Researcher: The target is the archaeal 30S ribosomal protein S19e: MKQELSDQQIKAAILGKLKNRGCWGARYAPLDSLVRWLSKKIRRNGKRIRKLVNQLVNDGYVLLHKKGATISLNPKKSKEIIEYIKRF

The starting design is a 92-residue minibinder: NELSSDEKENLLLSRVMKAIYEAAGEGEEAIRAKMREVASGGEFSSLSEDDIQFTLDTAAVNVLYHAADNLEYYPDPKAAKELAAVLRKILQ

Structure prediction before any mutation:
């Protein structure tokens, strides 16, 4: 049986790691480091992870800062983010 | 009784940020060594190297952008600029 994560599960992992690090608003995580960490954990190409990050930005769940070098959770979406992590 | 992995990672984050501020002015090699010294504490022995490295990077990023962008927290602007330059090197 092949263990392949869905796009929603990968997004939940991104949100969950940022949440567990407390990276809301002005508390940043390094985007390259986050992608590297997740790509090793799920053995997935970083290009797909970056695509899913961009979808989370477009949906308003995450914020990019410092010309895209850093990422944080959007605190205005905290309830939706927590529910997303729970579901997936 | 024992902290969860997430709680240990957050404790590590806090301690590394404090250690970076305390080692400000000591140069790149000293700051790298201090960050690793903090991470070698026994309470972090259950964390994977990938989790530790991500936490160290996160600590460095937040001190970098706090020190460079917010002088209220760091009252000596010359020292803040020097620390920011070191942290940019560390994050490369």
């Amino acid at each position: 049986m092949k263990q392949e994560l869905s796009d929603q599960q990968i997004k939940a992992a991104i949100l969950g790691k940022l949440k567990n690090r407390g990276c809301w608003g002005a508390r940043y995580a390094p985007l390259d480091s986050l992608v590297r960490w997740l790509s090793k954990k799920i053995r997935r190409n970083g290009k797909r992870i970056r695509k899913l990050v961009n979808q989370l930005v477009n949906d308003g769940y995450v914020l990019l800062h410092k010309k895209g070098a850093t990422i944080s959770l959007n605190p205005k979406k905290s309830k939706e983010i927590i529910e997303y992590i729970k579901r997936f | 009784n024992e902290l969860s992995s997430d709680e240990k990672e957050n404790l590590l984050l806090s301690r590394v940020m404090k250690a970076i501020y305390e080692a400000a002015g000591e140069g790149e090699e000293a700051i790298r060594a201090k960050m690793r010294e903090v991470a070698s504490g026994g309470e972090f022995s259950s964390l994977s190297e990938d989790d530790i490295q991500f936490t160290l990077d996160t600590a460095a990023v937040n001190v970098l952008y706090h020190a460079a962008d917010n002088l209220e927290y760091y009252p000596d602007p010359k020292a803040a600029k020097e620390l920011a330059a070191v942290l940019r090197k560390i994050l490369q």

Where do they meet?

Modeller: Binder helices 1 and 3 face a site where the target's basic K17, R21, R36, K40 and K66 mix with Y28, P30, L34 and W37. All structures and outcomes here are computed rather than measured, with each effect judged by comparing predicted interfaces.

Researcher: If we swap in Y65->R on binder helix 3, does the hold change?

Modeller: Yes, the predicted hold weakens, so Y65 stays. Tyrosine lies against target Y28, K66 and T70, while the arginine variant has no reliable placement. Losing the ring probably costs packing.

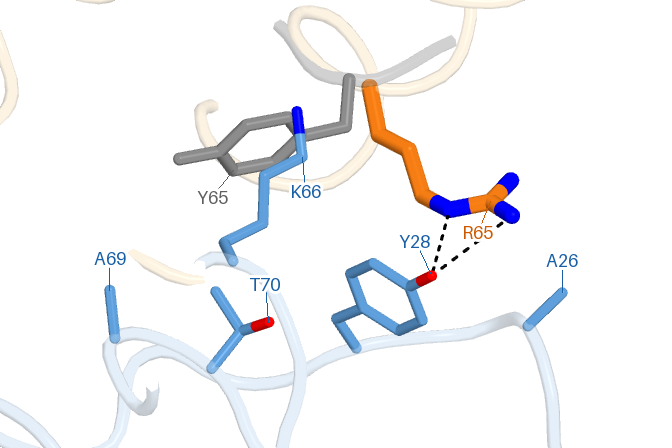
Y65->R, with the old side chain gray, the new one orange, and target A26, Y28, K66, A69 and T70 blue. The close-ups each come from a single predicted structure, whose polar contacts are dashed; only those that persist from model to model count as bonds in the text.

Researcher: Does T55->S, also in helix 3, impair binding?

Modeller: No, predicted binding is left intact. Both side chains hydrogen-bond to target R21, so threonine's methyl seems dispensable. With no gain, T55 stays.

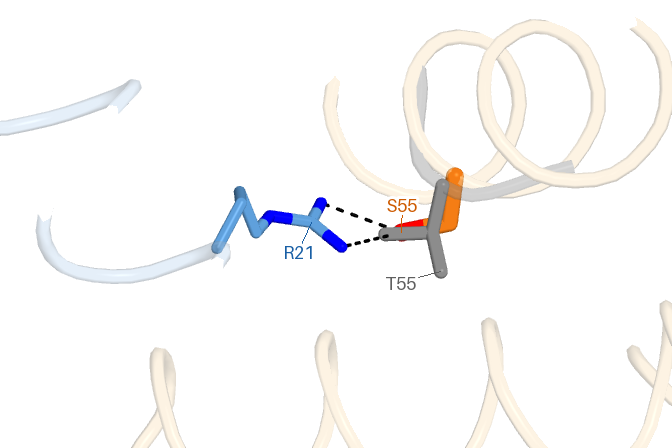
T55->S beside target R21.

Researcher: Is L13->V in helix 1 stronger, weaker or unchanged?

Modeller: About unchanged in predicted binding, so L13 remains. Leucine grazes target R21 and R27, and valine sits more snugly against them. Binder N10 trades its hydrogen bond to target N20 for bonds to R27, and binder D51 gains one to target R21. These shifts may offset each other.

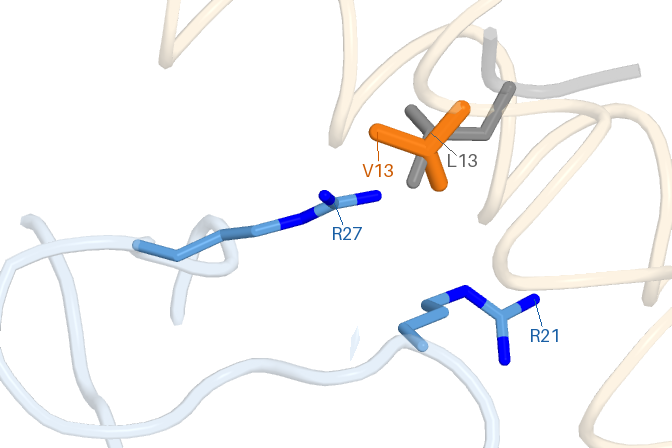
L13->V beside target R21 and R27.

Researcher: With D50->A and D51->L in helix 3, does the binder hold on differently?

Modeller: Yes, it is predicted to hold far less well, and both edits are dropped. D50 forms a salt bridge with target K40, while D51 pairs with target K17 and hydrogen-bonds to W37. Nonpolar replacements can do neither, and the variant's position is uncertain.

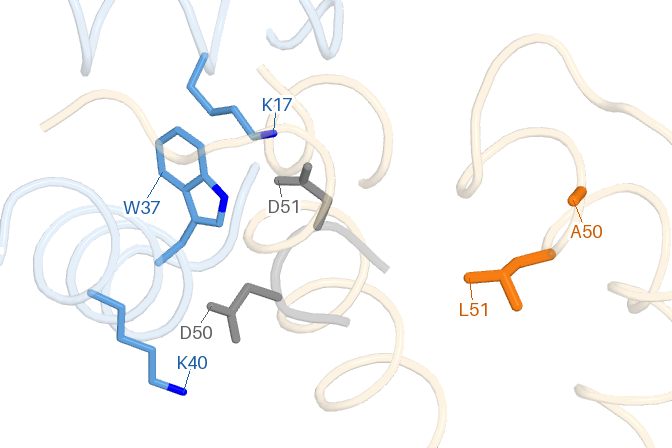
D50->A and D51->L laid onto the earlier design's pose, with target K17, W37 and K40.

Researcher: Does D51->H with D69->N, further along that helix, impair binding?

Modeller: Yes, predicted binding falls sharply, so neither is kept. No dependable arrangement emerges. D69 has no steady partner here, so losing D51's attraction to target K17 is a plausible cause, though this step doesn't isolate it.

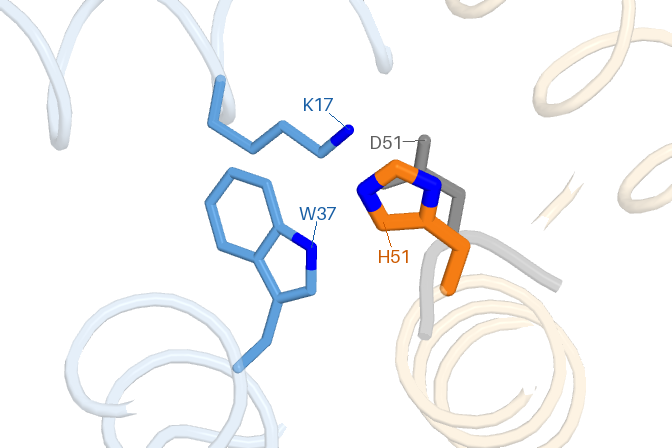
D51->H beside target K17 and W37.

Researcher: How would you sort D57->N with D69->N: stronger, weaker or no change?

Modeller: Weaker in the prediction, so both aspartates stay. Helix 3's D57 touches and hydrogen-bonds to target S33 and pairs with R36. Neutral asparagine cannot keep that salt bridge, but the variant's placement is unclear, and either edit could contribute.

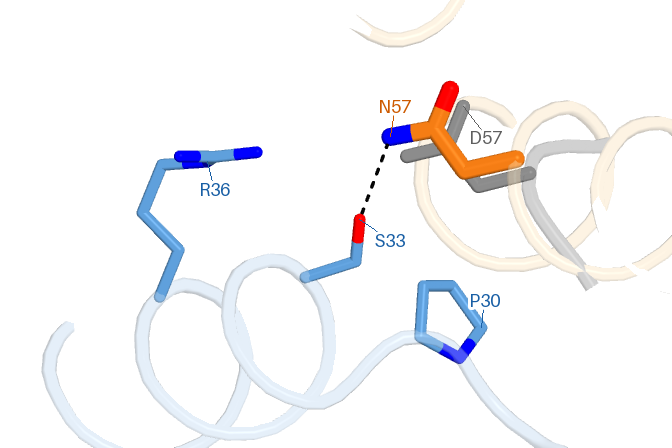
D57->N beside target P30, S33 and R36.

Researcher: Does swapping in F54->S on helix 3 alter the hold?

Modeller: Yes, the modelled hold is far weaker, and F54 stays. Its ring nestles among target K17, R21, S33, L34 and W37. Small, polar serine probably leaves that space unfilled, and no convincing complex is predicted.

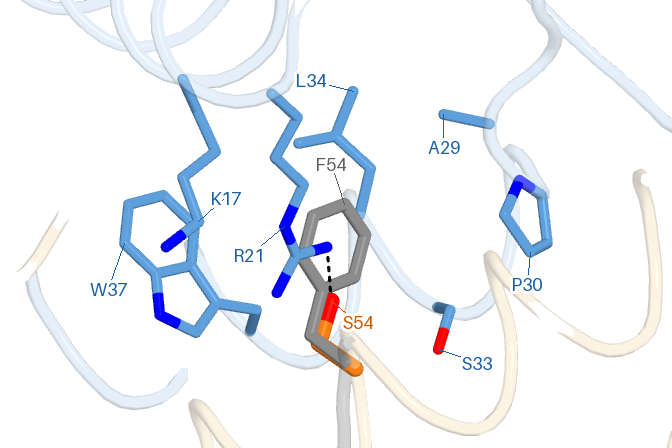
F54->S among target K17, R21, A29, P30, S33, L34 and W37.

Researcher: Do Y65->I and D69->P together impair binding?

Modeller: Yes, predicted binding is impaired, and the pair is discarded. The variant cannot be placed reliably. Isoleucine lacks the ring that meets target Y28, and proline may distort helix 3, so either could be responsible.

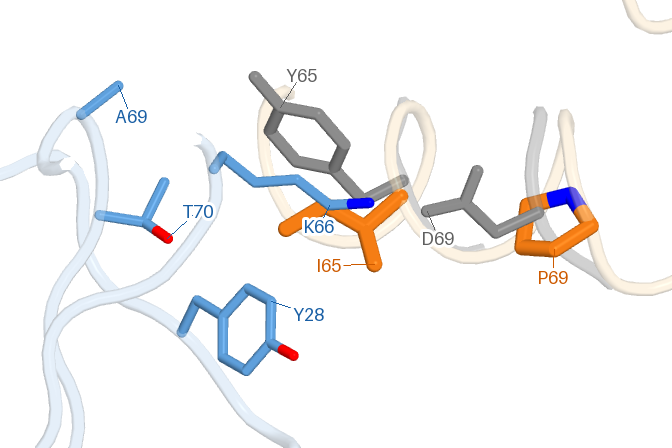
Y65->I and D69->P with target Y28, K66, A69 and T70.

Researcher: Which bin takes N10->Q in helix 1 with Y65->E: stronger, weaker or unchanged?

Modeller: Far weaker, as modelled, so neither carries forward. N10 hydrogen-bonds to target N20's backbone, which longer glutamine might miss, and glutamate removes Y65's aromatic surface. The new contacts are too uncertain to interpret.

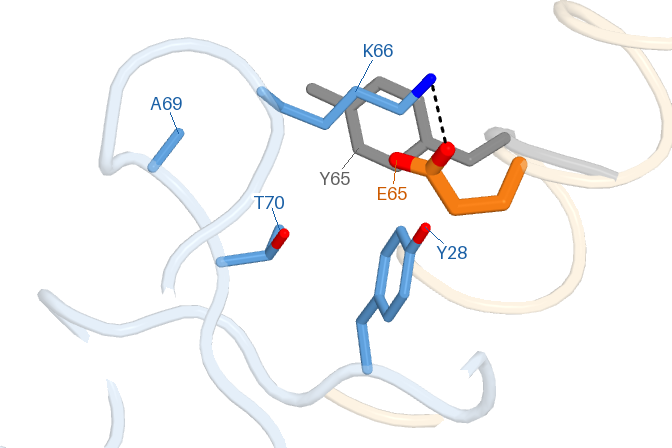
Y65->E beside target Y28, K66, A69 and T70.

Researcher: If we put in F54->A, is the hold any different?

Modeller: Yes, it is predicted to be far weaker, so F54 remains. The ring's packing around target L34 and W37 gives way to an unresolved interface. Since nonpolar alanine fares like serine, lost bulk is the likely problem.

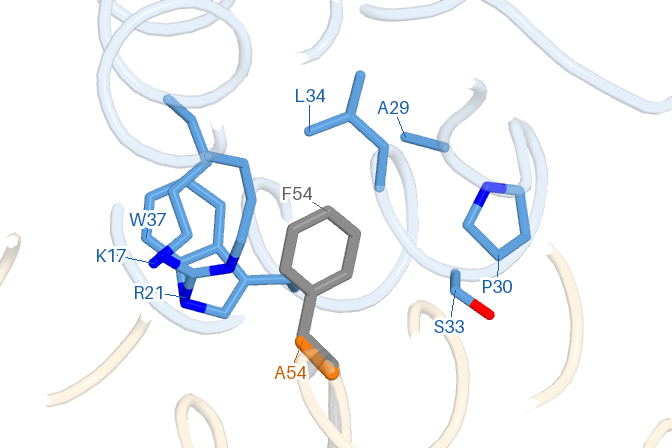
F54->A laid onto the earlier design's pose, with target K17, R21, A29, P30, S33, L34 and W37.

Researcher: Does D6->N in helix 1 with A68->V in helix 3 impair binding?

Modeller: No, predicted binding improves greatly, making this the best design so far. Residue 6 still rests against target N20, but its hydrogen bond moves from N20 to R21. Binder V61 also gains contact with target A29. Neither alanine nor valine at 68 steadily touches the target, yet an indirect effect is possible, so the credit belongs to the pair.

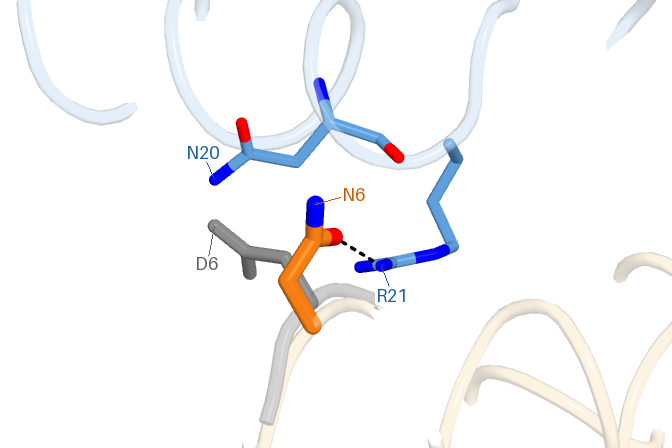
D6->N beside target N20 and R21.

Researcher: On that new design, is E9->M with N70->H stronger, weaker or the same?

Modeller: Far weaker by prediction, and both are dropped. Helix 1's E9 forms salt bridges with target K17 and R21, whereas methionine keeps only the packing against R21. Position 70, in helix 3, has no lasting target contact either way.

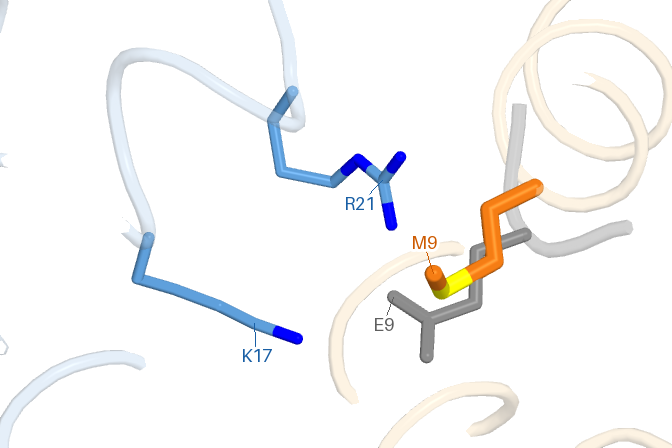
E9->M beside target K17 and R21.

Researcher: Does the hold change if E9->M comes with L13->E?

Modeller: Yes, the predicted hold drops steeply, so neither stays. Where L13 only brushes target R21, E13 forms salt bridges with R21 and R27. But E9's bridges disappear, as do binder N6's hydrogen bond to target R21 and binder V61's contact with target A29. A nearby acid apparently cannot replace E9.

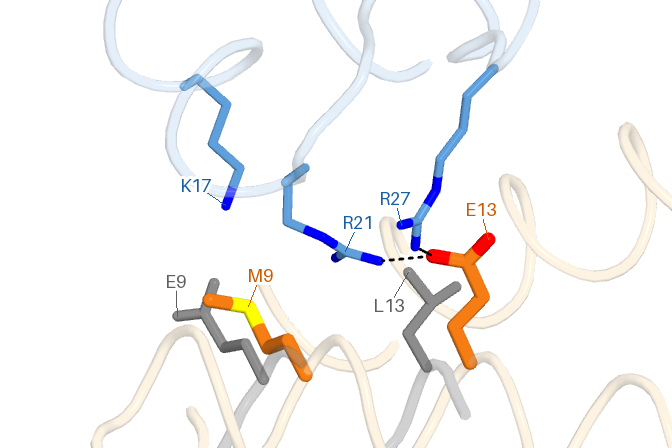
E9->M and L13->E with target K17, R21 and R27.

Researcher: Does E9->M alone impair binding?

Modeller: Yes, severely in the prediction, so E9 stays. Methionine still lies against target R21 but cannot pair with it or K17. This step isolates the edit and suggests that the charge is what matters.

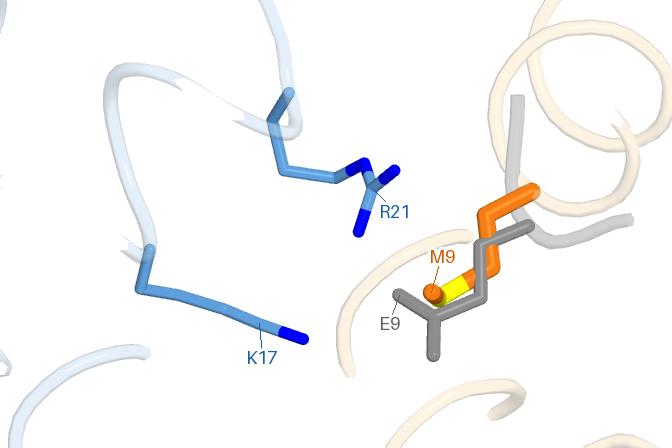
E9->M with target K17 and R21.

Researcher: Where does T58->V in helix 3 fall: stronger, weaker or no change?

Modeller: Stronger, as predicted, and it becomes the best design so far. Threonine only skims target C23, Y28, A29 and P30. Valine settles against A29, and binder D57 gains packing with target P30. A methyl in place of a hydroxyl probably suits this largely nonpolar patch.

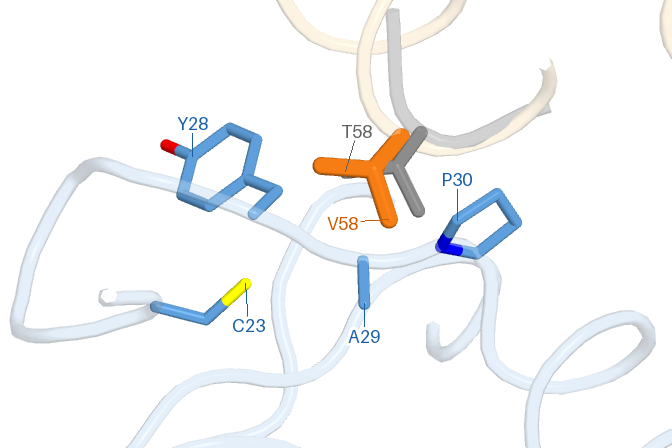
T58->V among target C23, Y28, A29 and P30.

Researcher: With V58 in place, does E9->M change the hold?

Modeller: Yes, the modelled hold is again far weaker, and E9 is retained. Packing against target R21 survives, but the salt bridges to K17 and R21 go. Better packing elsewhere doesn't seem to compensate.

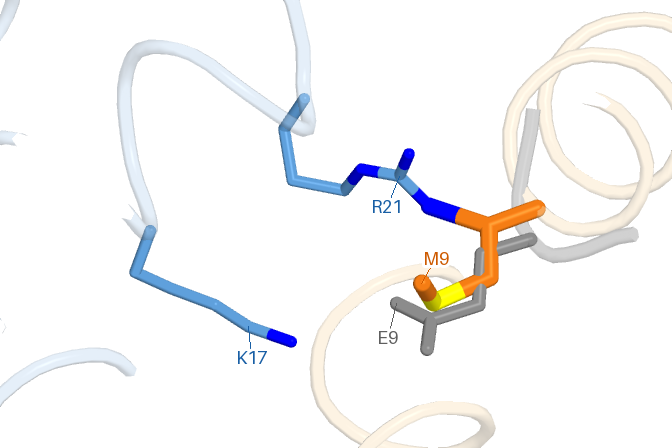
E9->M next to target K17 and R21.

Researcher: Does Y65->K impair binding?

Modeller: Yes, predicted binding suffers greatly, so Y65 stays. Lysine keeps contact with target Y28 and reaches A26, but loses K66 and T70. Binder D69 also loses the salt bridge it has by now with target K66. The missing ring and a positive charge near K66 may both contribute.

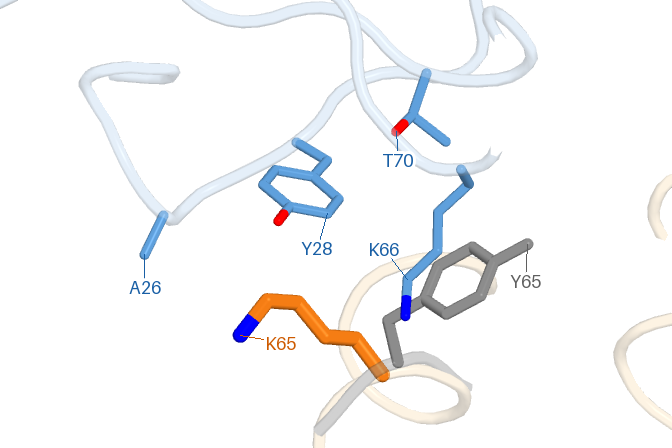
Y65->K beside target A26, Y28, K66 and T70.

Researcher: Which design comes out best overall?

Modeller: The one carrying D6->N, T58->V and A68->V, which has a confidently modelled interface and is predicted to bind far better than the start: NELSSNEKENLLLSRVMKAIYEAAGEGEEAIRAKMREVASGGEFSSLSEDDIQFTLDVAAVNVLYHAVDNLEYYPDPKAAKELAAVLRKILQ

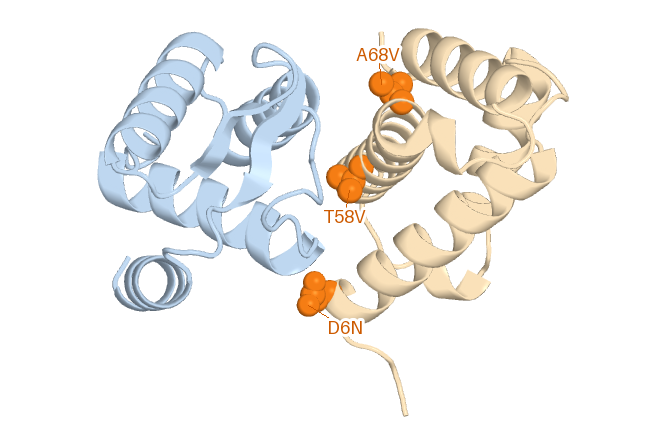
The whole final complex, with the target pale blue, the binder pale orange, and side chains that differ from the start as orange spheres.

Researcher: What does this target want from a binder?

Modeller: The predictions favor well-placed acids facing its basic residues. The clearest case is binder E9, against target K17 and R21. Binder D50, D51 and D57 pair with target K40, K17 and R36 respectively, though the evidence for keeping them comes from combined edits.

They also favor aromatic rings at binder 54, beside target L34 and W37, and at binder 65, beside target Y28. Small, nonpolar valine suits binder 58, and N6 with V68 is favored as a pair. Serine at binder 55 and valine at 13 are tolerated without gain.

The edits to avoid are those that shrink F54, trade Y65's ring for a charged side chain, or strip the charge from the acids lining the interface.